Biochemist: The target is a DNA-damage-inducible protein D family protein from Bacteroidota, possibly just one domain.

Target sequence: MKAEEIKALFKKFEKAAQEVEGIECWSARELQTLLGYSQWRNFELIIQKAKVSCSSVGENIAYHFADVSKMVSIGSGAEKQIDDLLLTR

Starting minibinder: SKEYIRMLIFAAVSKVAYKIFIKKARKKSKELEKLAKEFVEKLKKGELTDEDVEKIENALRKAQ

Computed backbone of the complex, before any changes:
């Protein structure tokens, strides 16, 4: 991976951050795309490992990972509820 | 290798990701820890070079 590609991807990560109740965070679904995981199930395993590691570095899981549900369009005006996660900065 | 670099990029934007990633790098080798910290610092400053990327990729191969 070239340094210019890495710099461009870094900016995409920064732009994907959103503010929820005054807290800067990322949607795990968006992080999945940015990190190059094609399957949510595989990315969920990465998230679960991160939660375990969070305790080992002295951080509280509940303060840095929030389970959420969101609605996505599936076409023709229809919507579907999916699971997501917010990860804090 | 590409997955590792993408995780380093996320470590440059997230404090929690940084702590987790650096601790994992330290367990593998002191060289990998040093290079990962330098990678993140240079990336945040916009100073990352192809040489920096090559150094960490080489350290990953040695640590396996």
């Amino acid at each position: 991976m070239k340094a210019e590609e890495i710099k461009a991807l870094f900016k995409k990560f920064e732009k994907a951050a959103q503010e929820v109740e005054g807290i800067e965070c990322w949607s795990a679904r968006e992080l999945q795309t940015l990190l190059g995981y094609s399957q949510w199930r595989n990315f969920e395993l990465i998230i679960q490992k991160a939660k375990v590691s969070c305790s080992s570095v002295g951080e509280n899981i509940a303060y840095h990972f929030a389970d959420v549900s969101k609605m996505v369009s599936i076409g023709s005006g229809a919507e579907k509820q999916i699971d997501d996660l917010l990860l804090t900065r | 290798s590409k997955e590792y670099i993408r995780m380093l990029i996320f470590a440059a934007v997230s404090k929690v990701a940084y702590k987790i990633f650096i601790k994992k790098a330290r367990k593998k080798s002191k060289e990998l820890e040093k290079l990962a910290k330098e990678f993140v610092e240079k990336l945040k400053k916009g100073e990352l070079t192809d040489e920096d990327v090559e150094k960490i990729e080489n350290a990953l191969r040695k640590a396996q």

How does this 64-residue design sit?

Structural biologist: Its first helix lays Ile9, Phe10 and Val13 across a hydrophobic patch around target Phe10, Phe13 and Trp26. Its second meets target Val57 and Glu59, and the remaining helices flank target Ile6. All structures and binding outcomes here are predicted, not measured.

Biochemist: What happens with lysine in place of Val13, which touches target Phe10, Phe13 and Trp26?

Structural biologist: Predicted binding is about the same, so the start remains the working design. Lysine forms a salt bridge with target Glu14 but leaves Phe13, perhaps an even trade.

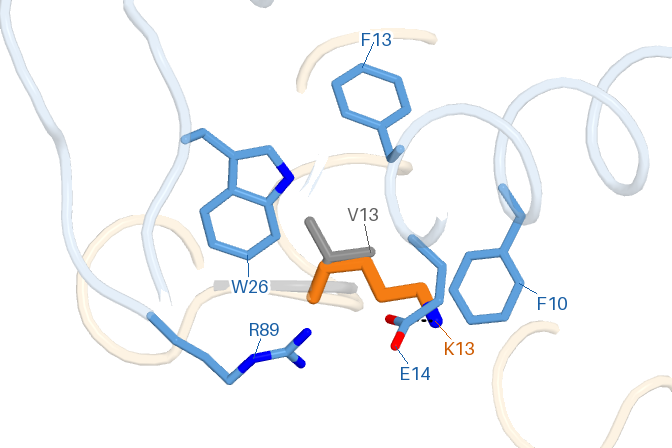
Lysine (orange) in place of Val13 (gray), with target Phe10, Phe13, Glu14 and Trp26 (blue). These views use one predicted model apiece and draw its polar contacts as dashes; the text goes by what most predictions agree on, which may be fewer bonds.

Biochemist: And tyrosine in place of Ile20, which rests against target Ala50, Ser53, Cys54 and Val57?

Structural biologist: Modelled binding is similar, and isoleucine stays. The ring gains target Lys49 while losing Cys54 and Val57, apparently shifting the packing without improving it.

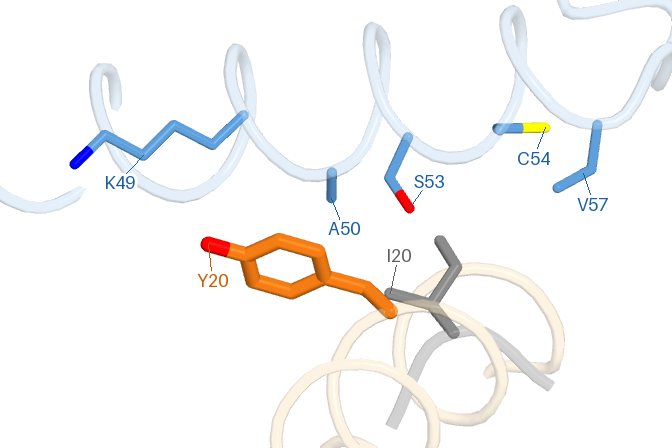
Tyrosine in place of Ile20, with target Lys49, Cys54 and Val57.

Biochemist: Take threonine in place of Lys23, with lysine in place of Glu57. Lys23 touches target Val57 and hydrogen-bonds to the Ser56 backbone; binder Glu57 grazes target Met1.

Structural biologist: The variant is predicted to bind comparably and is set aside. Threonine keeps target Val57 without the hydrogen bond, suggesting that bond is dispensable. The new lysine still only brushes target Met1.

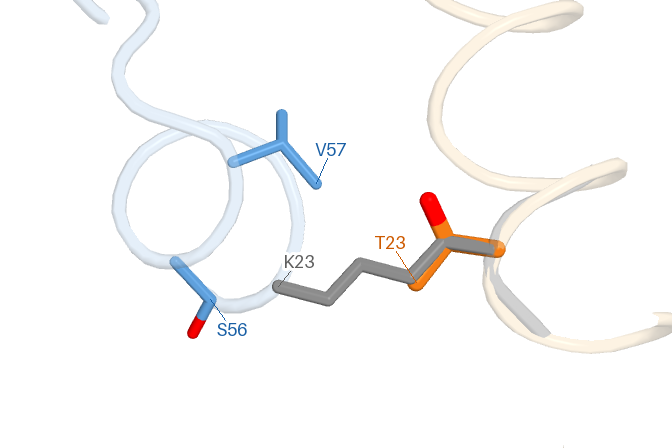
Threonine in place of Lys23, with target Ser56 and Val57.

Biochemist: What about arginine in place of Lys19, salt-bridged to target Glu59, and valine in place of Leu48, a loop residue contacting target Ala3, Ile6 and Lys7?

Structural biologist: Expected binding holds level, so neither is kept. Arginine preserves the bridge and bonds to target Val57's backbone, possibly offsetting the shorter valine, which reaches only target Lys7.

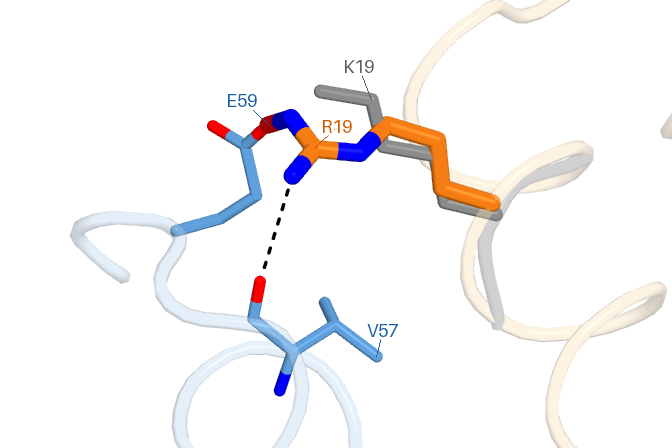
Arginine in place of Lys19, with target Val57 and Glu59.

Biochemist: And serine in place of Val13, on the target's aromatic patch?

Structural biologist: This is predicted to bind more tightly and becomes the working design. Serine hydrogen-bonds to target Glu14 while retaining Trp26 and the backbone bond to Arg89. A small hydroxyl probably suits this boundary between rings and charges.

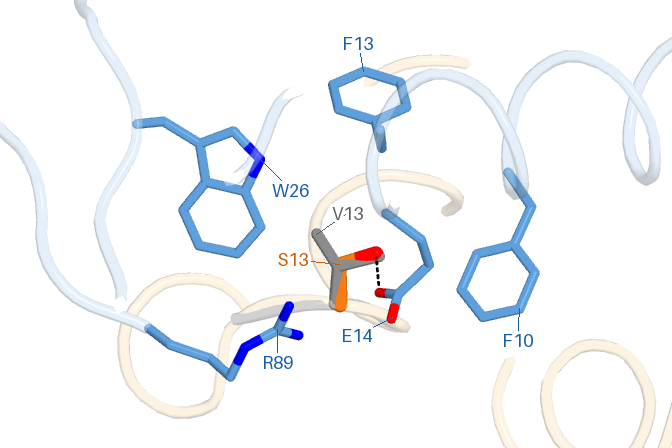
Serine in place of Val13, with target Glu14, Trp26 and Arg89.

Biochemist: How about valine in place of Ala12, which faces target Phe10, plus isoleucine in place of Lys19, beside target Val57 and Glu59?

Structural biologist: That variant is predicted to bind more weakly and is dropped. Valine still meets target Phe10, and isoleucine Val57, but the salt bridge disappears. Lost charge pairing, crowding by valine, or both could be responsible.

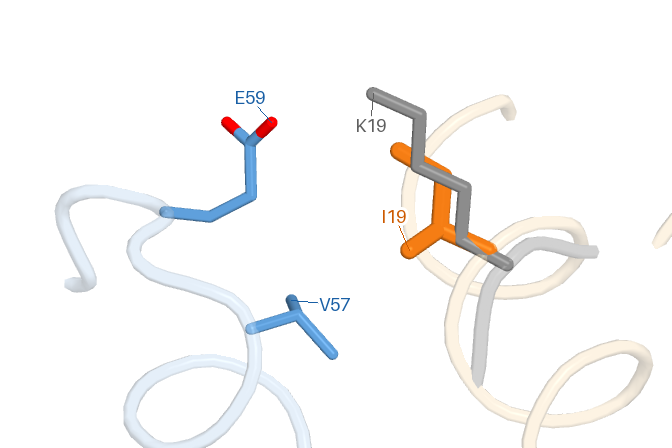
Isoleucine in place of Lys19, with target Val57 and Glu59.

Biochemist: Consider leucine in place of Arg6 and valine in place of Ile9. Arg6 touches target Leu9 and Leu35 and bonds to the Leu34 backbone; Ile9 nestles among target Ile6, Leu9, Phe10 and Phe13.

Structural biologist: Predicted binding weakens, so neither carries forward. Leucine meets target Met1 and Leu35 but cannot make that bond, and valine loses target Ile6. Either loss might matter.

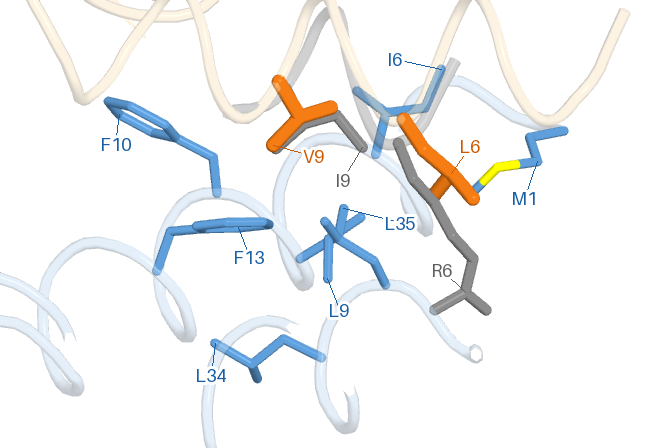
Leucine in place of Arg6 and valine in place of Ile9, with target Ile6, Leu9, Leu34 and Leu35.

Biochemist: What of tyrosine in place of Lys15, which skims target Arg89?

Structural biologist: Computed binding hardly moves, and the swap isn't adopted. Tyrosine only grazes target Glu59 and Arg89, consistent with a peripheral position.

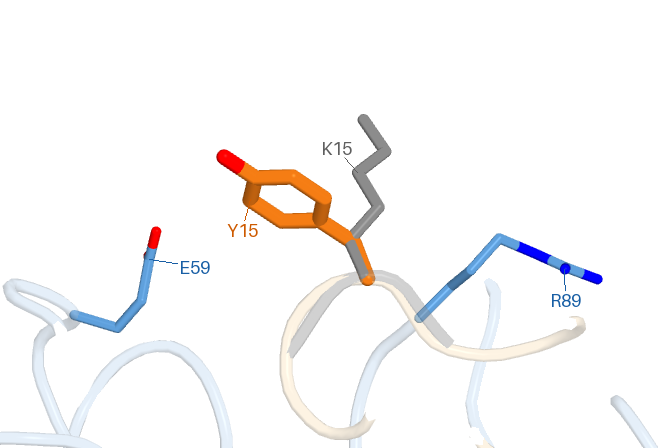
Tyrosine in place of Lys15, with target Glu59 and Arg89.

Biochemist: Now valine in place of Ile9, in the hydrophobic patch, with asparagine in place of Lys23, which contacts target Ser56 and Val57?

Structural biologist: The variant is predicted to bind more tightly, and both swaps join the working design. Valine holds target Leu9, Phe10 and Phe13; asparagine keeps target Val57 but releases Ser56. These mostly reduced contacts don't explain the gain, and neither swap can be credited alone.

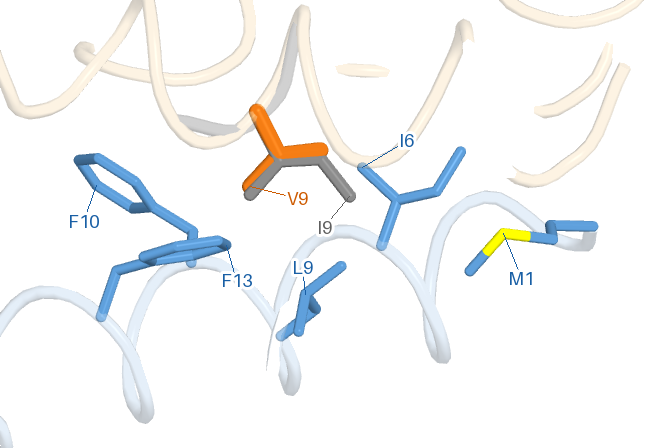
Valine in place of Ile9, with target Ile6, Leu9, Phe10 and Phe13.

Biochemist: And leucine in place of Tyr4, which has no consistent target partner, with tyrosine in place of Lys15, near target Arg89?

Structural biologist: Tighter binding is predicted, so both are carried forward. Neither side chain engages the target much, but binder Arg6 regains its bond to target Leu34, while binder Val9 and Ser13 reach target Ile6 and Phe10, respectively. The first helix may settle differently. Tyrosine alone was neutral, though in an earlier design, so leucine's role remains uncertain.

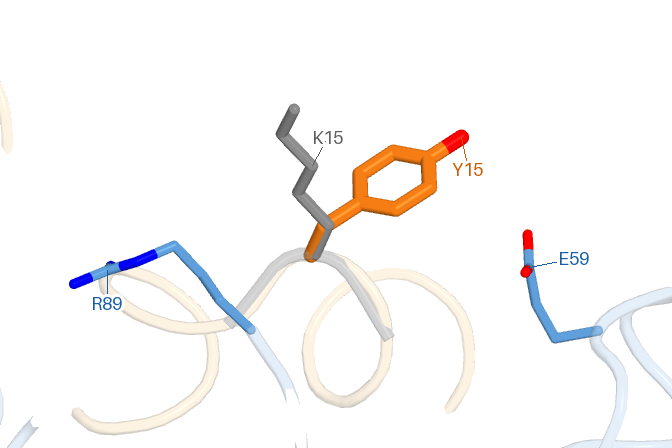
Tyrosine in place of Lys15, with target Glu59 and Arg89.

Biochemist: What about valine in place of Arg6 and methionine in place of Asp50? The originals hydrogen-bond to the target backbone at Leu34 and Ala3, respectively.

Structural biologist: This one is predicted to bind more weakly and is discarded. Valine touches target Leu9 and Leu35, and methionine target Lys2 and Ala3, but both bonds vanish. Nonpolar contact may not repay their loss.

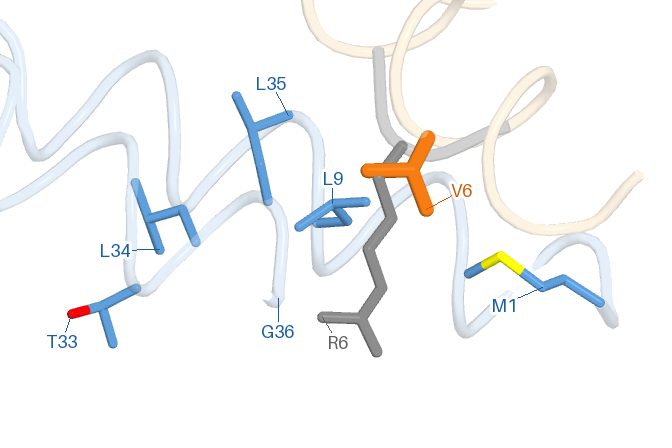
Valine in place of Arg6, with target Leu9, Leu34 and Leu35.

Biochemist: Then proline in place of Ala12, against target Phe10, and isoleucine in place of Ser13, bonded to target Glu14 and Arg89?

Structural biologist: Predicted binding is far weaker; the working design stands. Proline still touches target Phe10 and isoleucine covers the aromatic patch, but serine's side-chain hydrogen bonds are gone. Proline may also distort the helix.

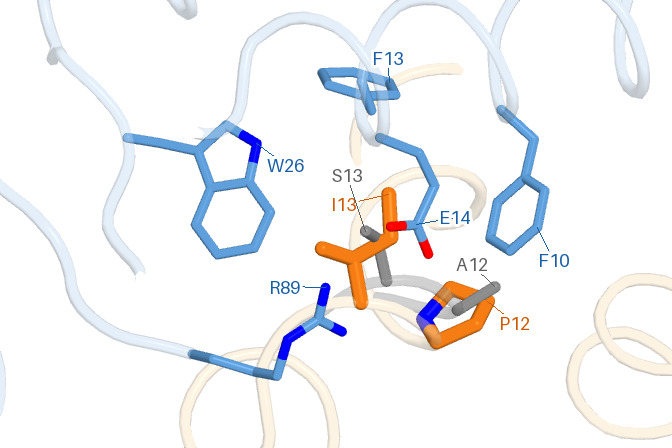
Proline in place of Ala12 and isoleucine in place of Ser13, with target Phe10, Glu14 and Arg89.

Biochemist: How about glutamine in place of Tyr15, loosely near target Glu59 and Arg89, and lysine in place of Val53, against target Ala3 and Ile6?

Structural biologist: It is expected to bind about equally, and neither swap stays. Glutamine brushes target Arg89, while lysine lies against target Met1 and Ile6, its carbon chain perhaps standing in for valine.

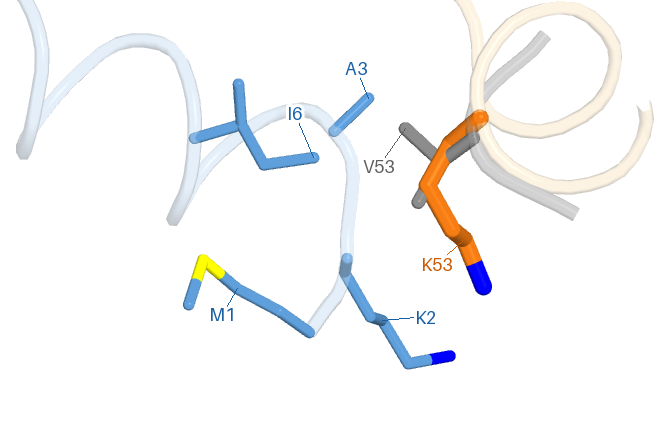
Lysine in place of Val53, with target Met1, Ala3 and Ile6.

Biochemist: And tyrosine in place of Ala12 alone, opposite target Phe10?

Structural biologist: That is predicted to bind far more weakly, so alanine remains. Tyrosine still meets target Phe10, but binder Ser13 loses that ring and binder Ile20 loses target Cys54. Extra bulk probably wedges the surfaces apart.

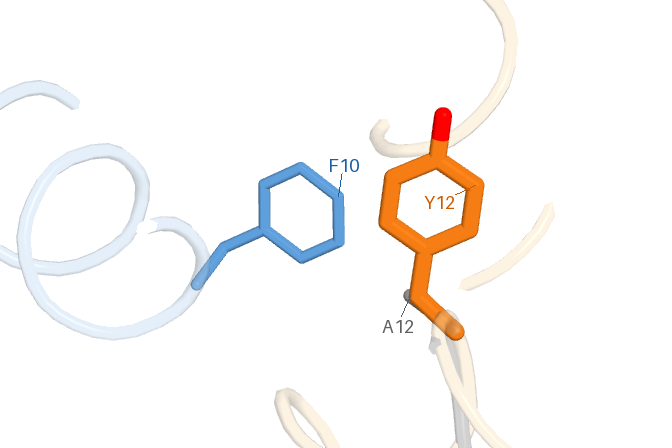
Tyrosine in place of Ala12, with target Phe10.

Biochemist: What about lysine in place of Val9, among target Ile6, Leu9, Phe10 and Phe13?

Structural biologist: Far weaker binding is predicted, and valine stays. No reliable bound arrangement emerges, so contacts can't be read. Burying a charge among nonpolar residues is the likely cost.

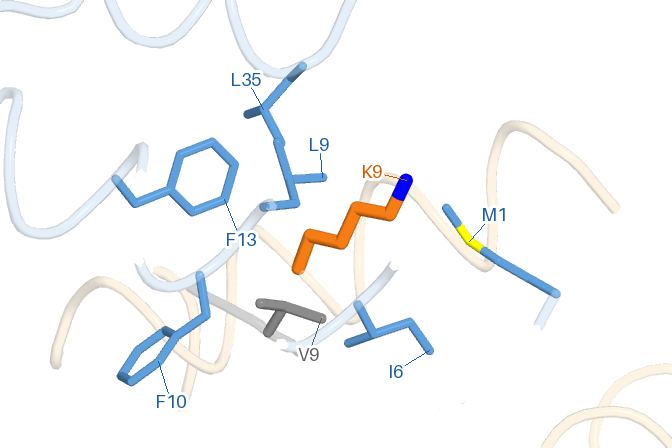
Lysine in place of Val9, with target Ile6, Leu9, Phe10 and Phe13.

Biochemist: And tryptophan in place of Ala12, by target Phe10, with glycine in place of Phe39, which leans on target Ile6?

Structural biologist: This variant is predicted to bind far more weakly and is rejected. Its placement is uncertain. Tryptophan may crowd the interface, while glycine removes packing and could loosen the third helix.

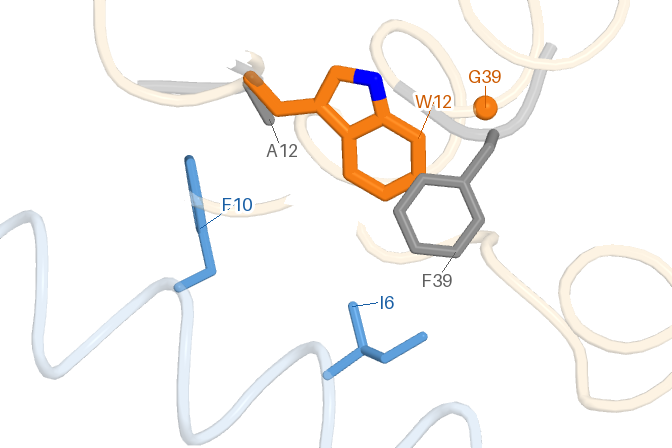
Tryptophan in place of Ala12 and glycine in place of Phe39, with target Ile6 and Phe10.

Biochemist: What of isoleucine in place of Ala12, again at target Phe10, and asparagine in place of Ile20, on target Ala50, Ser53 and Cys54?

Structural biologist: Modelled binding is far weaker, so neither is retained. Isoleucine touches target Phe10, while asparagine keeps only target Ser53. Crowding and lost hydrophobic packing could both contribute.

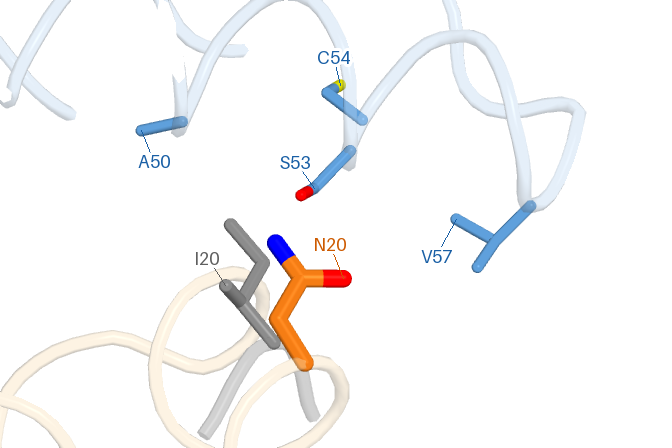
Asparagine in place of Ile20, with target Ala50, Ser53 and Cys54.

Biochemist: Which design comes out best?

Structural biologist: The one carrying Leu4, Val9, Ser13, Tyr15 and Asn23. It is predicted to bind far more tightly than the start, with a confidently modelled interface.

Final sequence: SKELIRMLVFAASSYVAYKIFINKARKKSKELEKLAKEFVEKLKKGELTDEDVEKIENALRKAQ

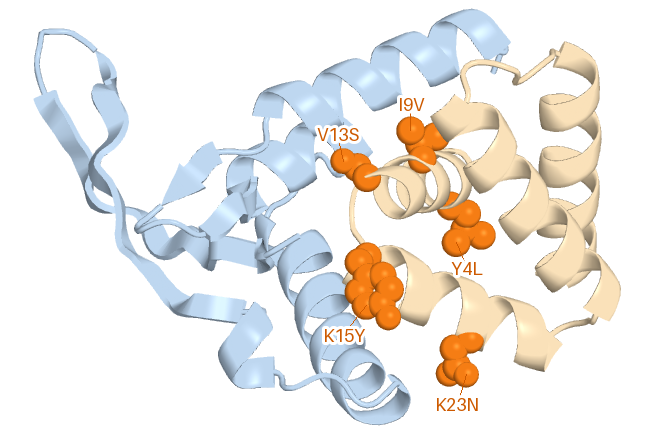
The final complex, with the target pale blue, the binder pale orange and changed side chains as orange spheres.

Biochemist: So what does this target want from a binder?

Structural biologist: The predictions favor a closely fitting first helix. Nonpolar binder Val9 and Phe10 cover the aromatic patch, little Ala12 faces target Phe10, and Ser13 offers a hydroxyl to target Glu14. Around these, the favored design keeps Arg6 and Asp50 bonding to the target backbone, a positive residue at 19 for target Glu59, and hydrophobic bulk at 20 and 39, though that evidence comes largely from paired swaps. Binder positions 15 and 23 seem more forgiving. The predictions argue against charge at 9 and anything larger than alanine at 12: every variant enlarging that residue is predicted to bind more weakly.